Student: The target is a DUF7674 domain-containing protein from Actinomycetes.

Target sequence: MQLVSDLVTRIPEFRRTYETHVFHQGGVLPHVFFWDVVQDTVRSFLGEAPDAADWRRTLDFLEEQSARGVLGIDEVIVTSFLGDLPSPQEPGHAIVEQLGPVMAAKFVRIRPLG

Starting minibinder: SSRAKAMQELFQELRNLIEKLKEAPSSDEYQKVIKEIEEILDELEKNIGDNQENRREFRELIRDLKEVLKERQEKAAQ

This is the structural model for those sequences.
């Protein structure tokens, strides 16, 4: 799976998270890794993690990857990033309004009520 | 349908593997289960389609997996 390695190469702030994941799992489980990606991205959006990857850079990267239409990449982004974004009642839900057009269309399809 | 049955079998196998992780297997068995989980996730991704019920089940199992792995990592750090 190139998605995770490409993310870490493009956004080095994810490298420690990646190394920890590989140490514990013996490899890369992209759906599981993306739980940390979502949490870091939302914390960055809320201004709560100055050392975490900048949420704008992460959203830009994921928009580019989502636009490629590659099945495995798309399933990780849809299921384990878009699907795990905060609900309307949770802090950080406003990040949904910052999604690029490709990811926004997919988000509406999987979570039509927000 | 036969596709719906195939998806249910994959979900059931993933549930079984997650349960094996909870049973605190040895380091070698843990890594074997993780590889089996990776293979099942790859197969689910190829076959999941647009069915909302299947996607909801997949998200729930991924959440369960994440929780088990996080709990195990916390115990190992003690």
């Amino acid at each position: 799976m190139q998605l995770v390695s490409d993310l870490v190469t493009r956004i080095p702030e994810f490298r420690r998270t990646y190394e920890t994941h590989v140490f514990h799992q013996g490899g890369v489980l992209p759906h599981v890794f993306f739980w940390d990606v979502v949490q870091d991205t939302v914390r960055s959006f809320l201004g709560e993690a100055p050392d975490a990857a900048d949420w704008r850079r992460t959203l830009d990267f994921l928009e580019e990857q989502s636009a490629r239409g590659v099945l495995g990449i798309d399933e990780v982004i849809v299921t384990s990033f878009l699907g795990d974004l905060p609900s309307p009642q949770e802090p950080g839900h406003a990040i949904v309004e910052q999604l690029g057009p490709v990811m926004a269309a997919k988000f509406v399809r999987i979570r039509p009520l927000g | 349908s036969s596709r719906a049955k195939a998806m249910q079998e994959l979900f059931q196998e993933l549930r079984n593997l997650i349960e094996k992780l909870k049973e605190a297997p040895s380091s070698d068995e843990y890594q074997k289960v993780i590889k089996e989980i990776e293979e099942i996730l790859d197969e689910l991704e190829k076959n999941i389609g647009d069915n909302q019920e299947n996607r909801r089940e997949f998200r729930e199992l991924i959440r369960d997996l994440k929780e088990v792995l996080k709990e195990r990592q916390e115990k190992a750090a003690q």

All structures and binding effects here are predictions, not measurements.

The first step mutates the binder with I34V, L41I and D50E. I34 rests against target L29, L41 grazes it, and loop residue D50 has no steady partner. Would these mutations be expected to compromise the binder's hold?

Tutor: Unlikely; the predicted hold tightens. V34 touches target Q25 as well as L29, I41 grazes target H31, and E50 stays free. Binder Q31, I62 and K70 also gain contacts. The smaller valine may let helix 2 settle better, but no mutation can be credited alone. All three enter the parent sequence.

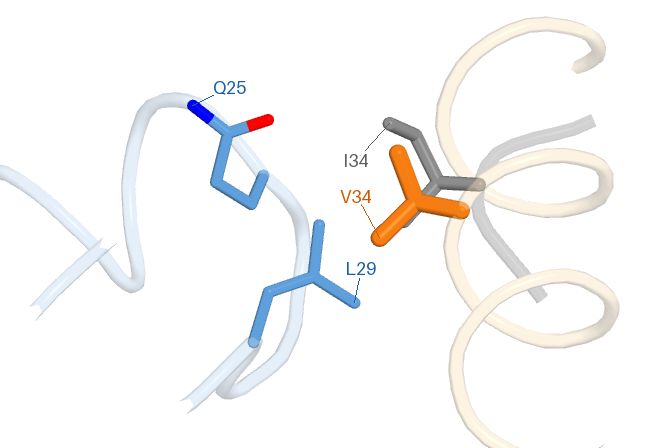
I34V beside target Q25 and L29, with the old side chain gray, the new one orange and target residues blue. In every panel, a dashed line is a polar contact in that particular model; only those that persist from model to model count as bonds in the text.

Student: Next come E38Q, R55L and K66L. E38 touches target L29, R55 forms a salt bridge with target E75, and K66 meets target W35, S80 and D84. Is this variant a stronger predicted binder than the parent sequence?

Tutor: No, it is predicted to be far weaker, with no reliable placement on the target. Leucine cannot replace the salt bridges to target E75 and D84, which may contribute.

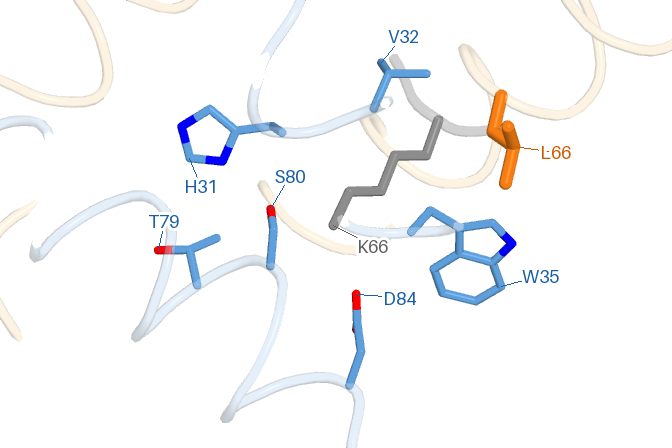
K66L near target W35, S80 and D84.

Student: Binder I41 grazes target H31, while E45 hydrogen-bonds to it and touches target E75. Do I41M and E45R improve predicted recognition?

Tutor: No, predicted recognition worsens sharply, and no dependable pose emerges. A long arginine may crowd this spot, though methionine could share the blame.

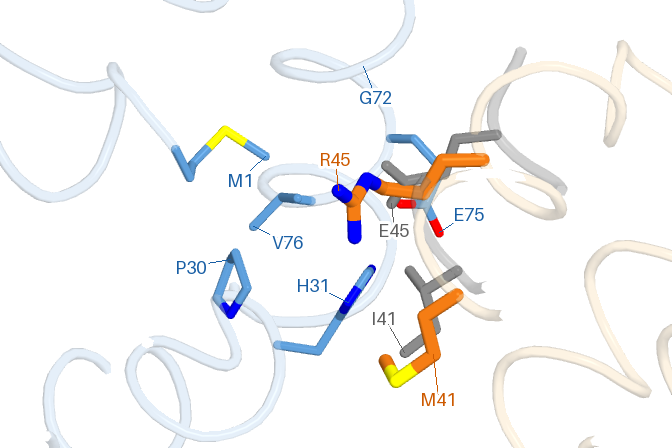
E45R and I41M near target P30, H31 and E75.

Student: Would I41R and K70W hurt the modelled grip? I41 sits lightly against target H31, and K70 lies against target W35.

Tutor: Yes, modelled binding weakens greatly, leaving the placement uncertain. Burying a charge at 41 or fitting a bulky ring at 70 could each be costly.

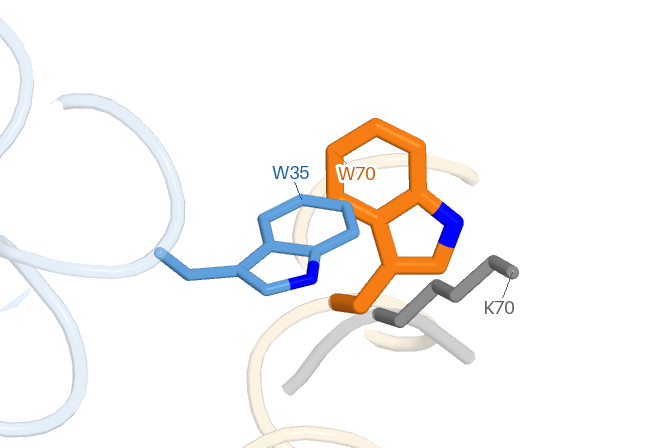
K70W near target W35, with the variant laid onto the earlier design's pose.

Student: F58, on binder helix 3, contacts target H31 and E75. Does F58M raise, lower or preserve predicted binding?

Tutor: It lowers predicted binding greatly. M58 makes no lasting target contact, and binder E45 loses its contact with target E75. The broad aromatic ring probably fills space that flexible methionine cannot.

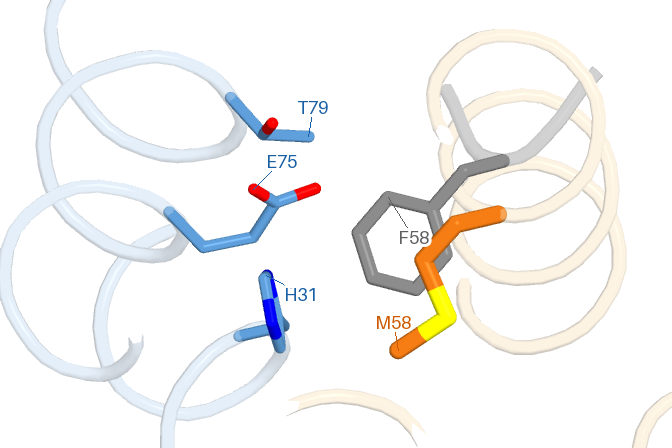
F58M near target H31, E75 and T79.

Student: F58E replaces that same ring, and L69Y changes a leucine touching target V32. Is the pair expected to compromise the hold?

Tutor: Yes, the predicted hold suffers badly, with no trustworthy pose. Losing the ring again is a plausible cause, although the larger tyrosine may also interfere.

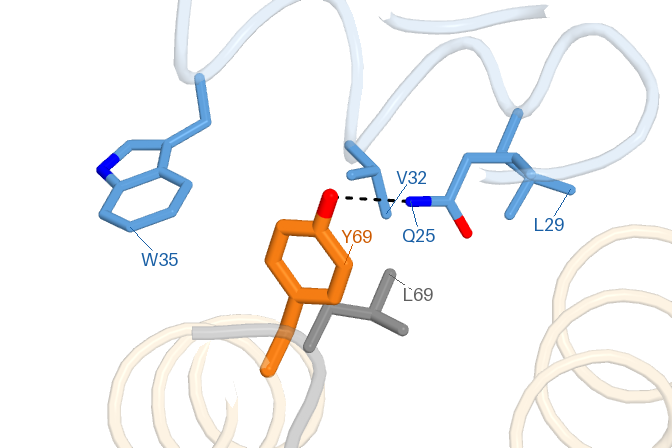
L69Y near target Q25, L29, V32 and W35.

Student: Now take E45R, R59Q and L65I. E45 hydrogen-bonds to target H31, R59 touches target T79, and L65 touches target V32. Is this variant predicted to bind more strongly?

Tutor: No, far more weakly in the prediction, and it finds no convincing position. Both variants containing E45R fare poorly, which casts suspicion on arginine without isolating it.

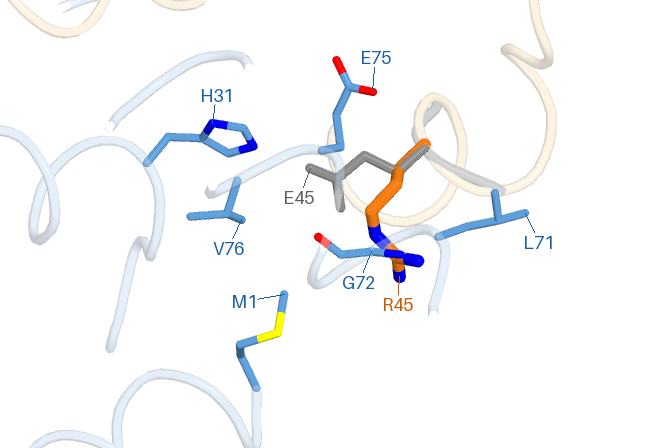
E45R near target H31 and E75, with the variant laid onto the earlier design's pose.

Student: Binder V34 nestles against target Q25 and L29. Does V34M improve computed recognition?

Tutor: No, computed recognition worsens. M34 only skims those residues, and binder Y30, Q31 and L65 lose contacts. A compact side chain seems to let its neighbors approach the target more closely.

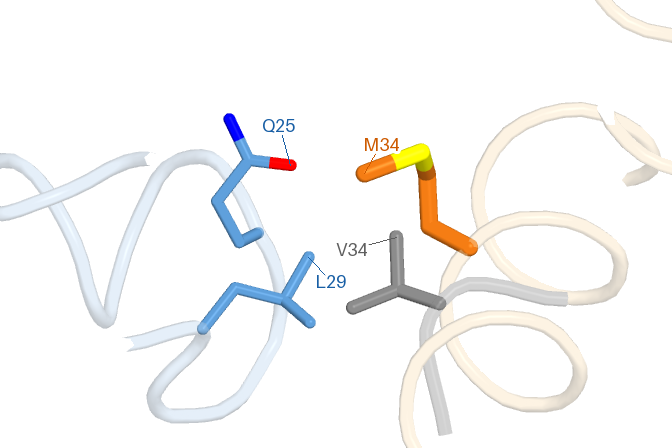
V34M beside target Q25 and L29.

Student: Would E38L, I62M and L65S hurt the predicted grip? E38 touches target L29, I62 meets target H31 and T79, and L65 meets target V32.

Tutor: Yes, predicted binding weakens greatly. The binder shifts, with L38 against target L29 and V32, M62 against target W35 and T79, and S65 just reaching W35. Binder R55 loses its salt bridge, and binder D42 approaches the similarly negative target E75. Repulsion and the loss of leucine's bulk at 65 may both matter.

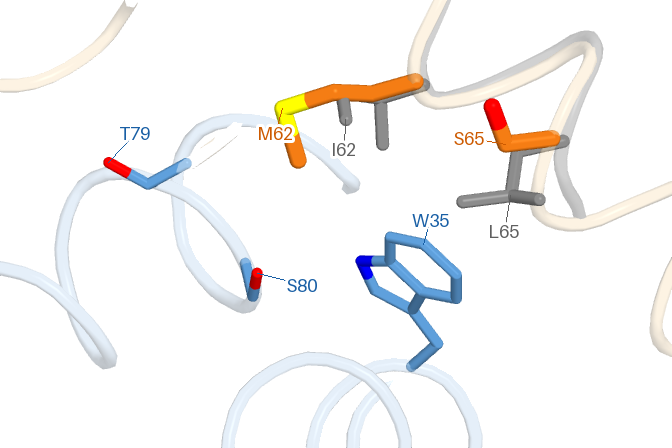
I62M and L65S near target W35, T79 and S80, with the old binder laid onto the new pose.

Student: The next step is D42S and I48M, in helix 2 and the following loop. Neither old residue has a steady target contact in the parent sequence. Is predicted binding raised, lowered or preserved?

Tutor: Predicted binding rises. M48 reaches target E75, while S42 has no steady partner. Either the added contact or the removal of negative charge near that glutamate could help. Both mutations join the parent sequence.

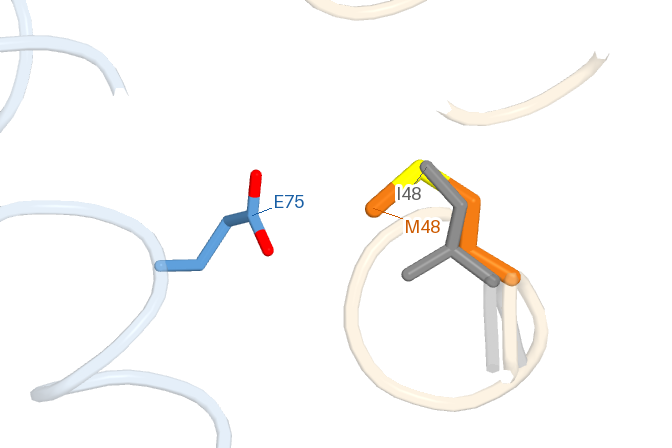
I48M beside target E75.

Student: Q73, late in binder helix 3, brushes target H24. Would Q73I be expected to compromise the hold?

Tutor: Yes, the predicted hold loosens. I73 actually makes fuller contact with target H24, so the contacts do not explain the loss.

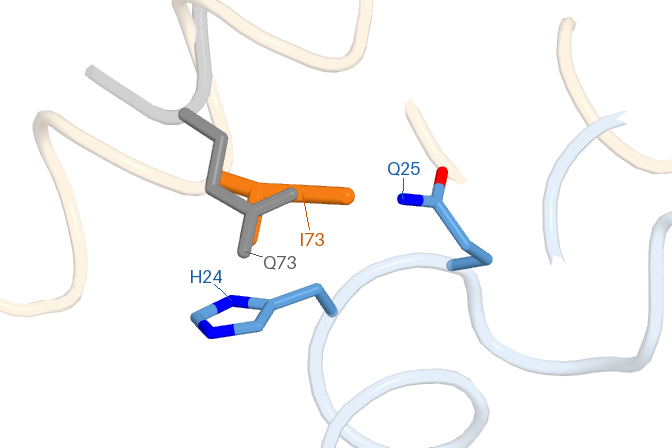
Q73I near target H24 and Q25.

Student: Binder E45 still meets target H31 and E75, and binder R59 now just skims target T79. Do E45D and R59L make a stronger predicted binder?

Tutor: No, a far weaker one is predicted. D45 keeps the hydrogen bond to target H31 and stays against target E75, while L59 contacts target T79. Binder Q31 and K66 lose contacts. The shorter acid may hold its charge awkwardly near the target's glutamate, but its effect cannot be separated from leucine's.

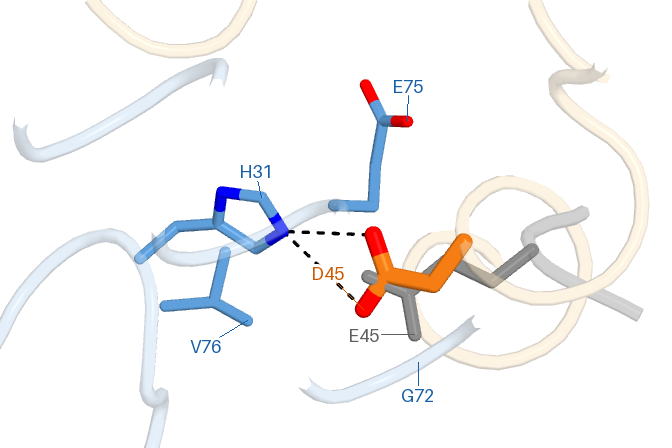
E45D near target H31, G72, E75 and V76.

Student: E45A removes the acid that hydrogen-bonds to target H31 and lies against target E75. Does it improve predicted recognition?

Tutor: Yes, predicted recognition improves greatly. The binder repositions, setting A45 against target E75 and T79. Binder E38 gains a hydrogen bond to the backbone of target H31, and binder Q31 to that of target H24. Some contacts go, including those of binder M48 and R55 with target E75. Shedding bulk and negative charge probably permits a fit worth more than the interactions lost. E45A enters the parent sequence.

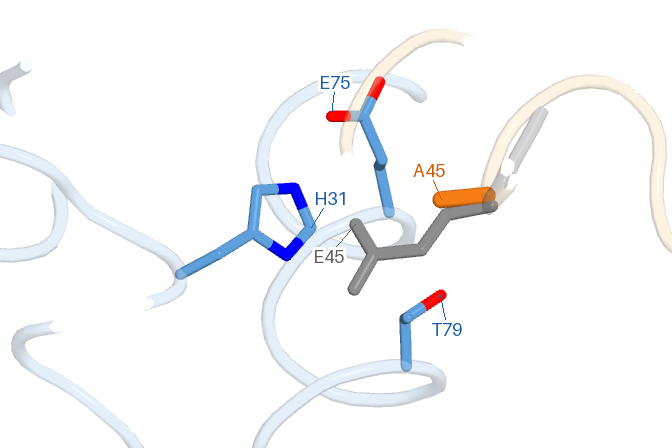
E45A near target H31, E75 and T79, with the old binder laid onto the new pose.

Student: Would E38D and R55F hurt the modelled grip? E38 now lies along target L29, P30 and H31, hydrogen-bonding to the backbone of H31 and V32. Binder R55 touches target I110.

Tutor: Yes, modelled binding weakens. D38 keeps the backbone bonds but loses target P30, F55 touches target V78 and I110, and binder S42 loses a hydrogen bond to target E75. Glutamate's longer reach may fit better, though R55F could be responsible.

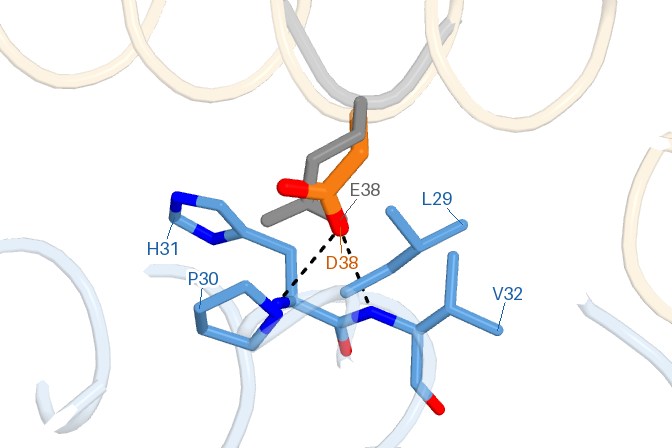
E38D beside target L29, P30, H31 and V32.

Student: M7, in binder helix 1, has no steady target partner, while Q73 now rests against target H24. Do M7I and Q73I raise, lower or preserve predicted binding?

Tutor: They roughly preserve predicted binding, so the parent sequence stays. I7 remains off the interface and I73 touches target H24. The earlier cost of Q73I may depend on the pose, or M7I may offset it.

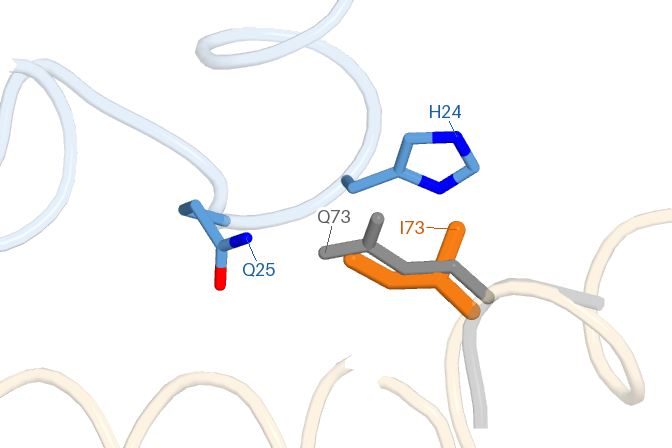
Q73I beside target H24 and Q25.

Student: Binder I62 now leans on target W35. Would I62A be expected to compromise the hold?

Tutor: Unlikely; the predicted hold stays about the same. A62 still touches the tryptophan, suggesting that a methyl group suffices here. The parent sequence keeps isoleucine.

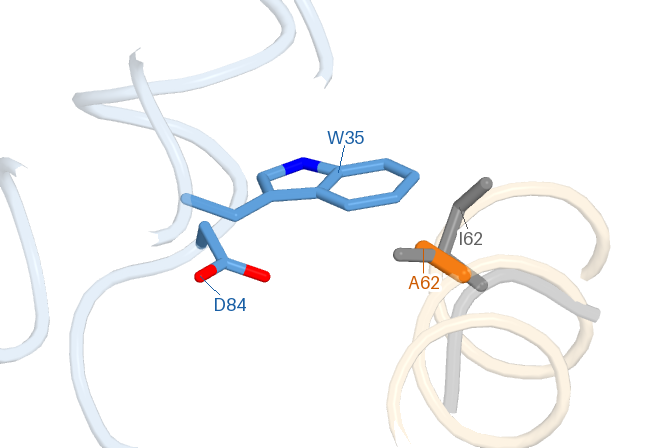
I62A near target W35 and D84.

Student: I62F instead enlarges that side chain beside target W35. Is this a stronger predicted binder?

Tutor: No, it is predicted to be weaker. F62 touches target W35 and D84, but binder I41 loses W35, and binder S42 and A45 lose target E75. The ring may wedge helix 2 away from the target.

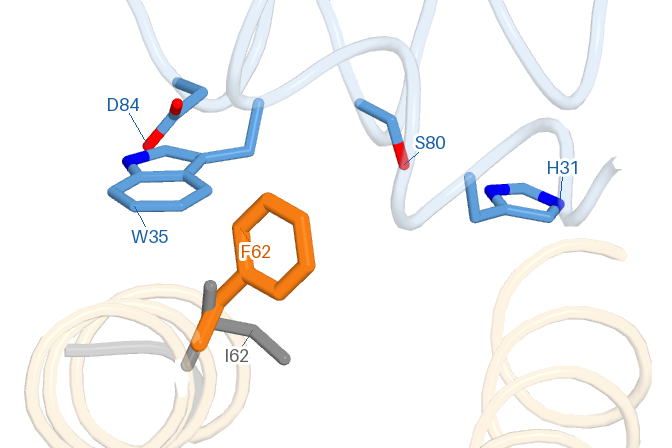
I62F near target H31, W35, S80 and D84.

Student: Do A45H and E50K improve computed recognition? A45 sits against target E75 and T79, and E50 now forms a salt bridge with target R109.

Tutor: No, computed recognition worsens greatly, and the binder has no reliable placement. Histidine may overfill alanine's space, and lysine could repel the target's arginine.

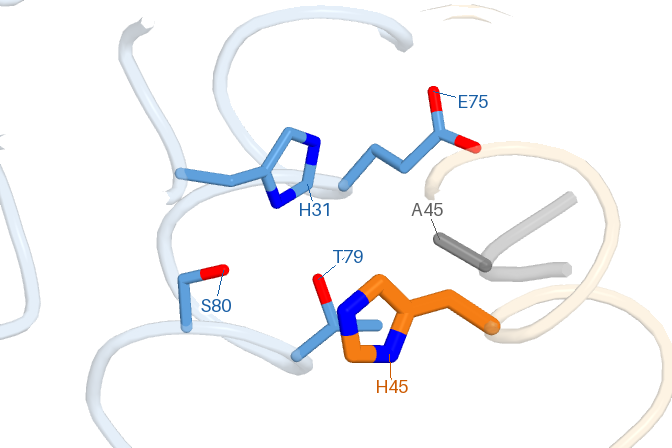
A45H near target H31, E75, T79 and S80.

Student: Binder Q31 hydrogen-bonds to the backbone of target H24 and touches target Q25 and G26. Would Q31Y hurt the predicted grip?

Tutor: No, predicted binding holds about steady. Y31 loses the hydrogen bond but still meets target Q25 and G26, so that bond appears dispensable or compensated. The mutation is not carried forward.

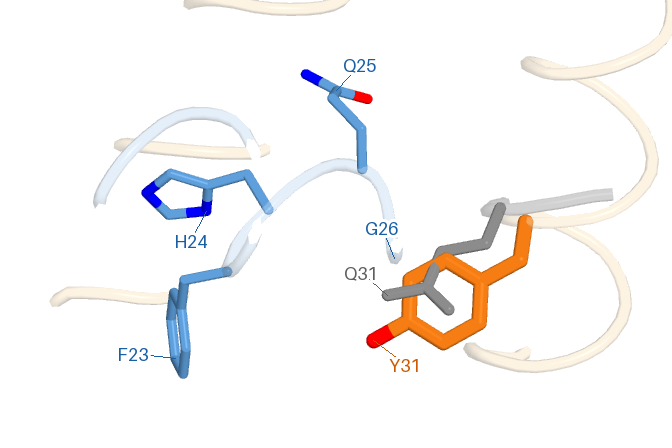
Q31Y near target F23, H24, Q25 and G26.

Student: Which design comes out best overall?

Tutor: The one carrying I34V, L41I, D42S, E45A, I48M and D50E, which is predicted to bind far better than the start, with a confidently modelled interface.

Final sequence: SSRAKAMQELFQELRNLIEKLKEAPSSDEYQKVVKEIEEIISELAKNMGENQENRREFRELIRDLKEVLKERQEKAAQ

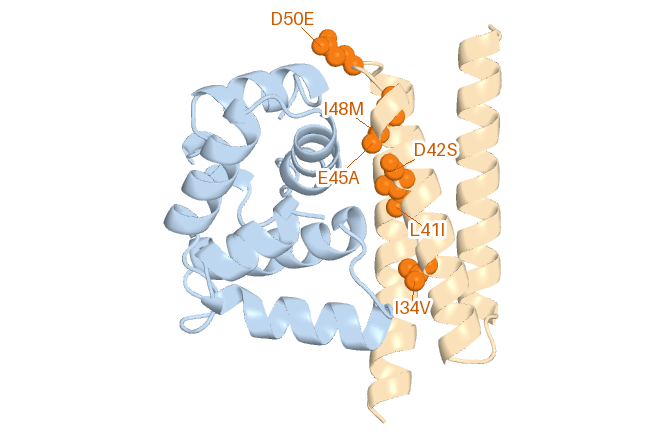
The final complex, with the target pale blue, the binder pale orange and side chains that differ from the start as orange spheres.

Student: What does this target want from a binder?

Tutor: The predictions favor an interface carried by binder helices 2 and 3. The clearest preferences are small, uncharged alanine at 45 against target E75 and T79, and, as tested in the earlier pose, compact valine at 34 and aromatic phenylalanine at 58.

In the favored model, binder E38 reaches the backbone of target H31 and V32, while aliphatic I41, I62, L65 and L69 gather around target W35. Binder K66 pairs with target D84, and binder E50 with target R109, although no step isolates those charges.

Alanine at 62 and tyrosine at 31 are tolerated. The predictions argue against methionine at 34 or 58 and phenylalanine at 62, and, partly on the evidence of combined mutations, against bulky or charged side chains at 45.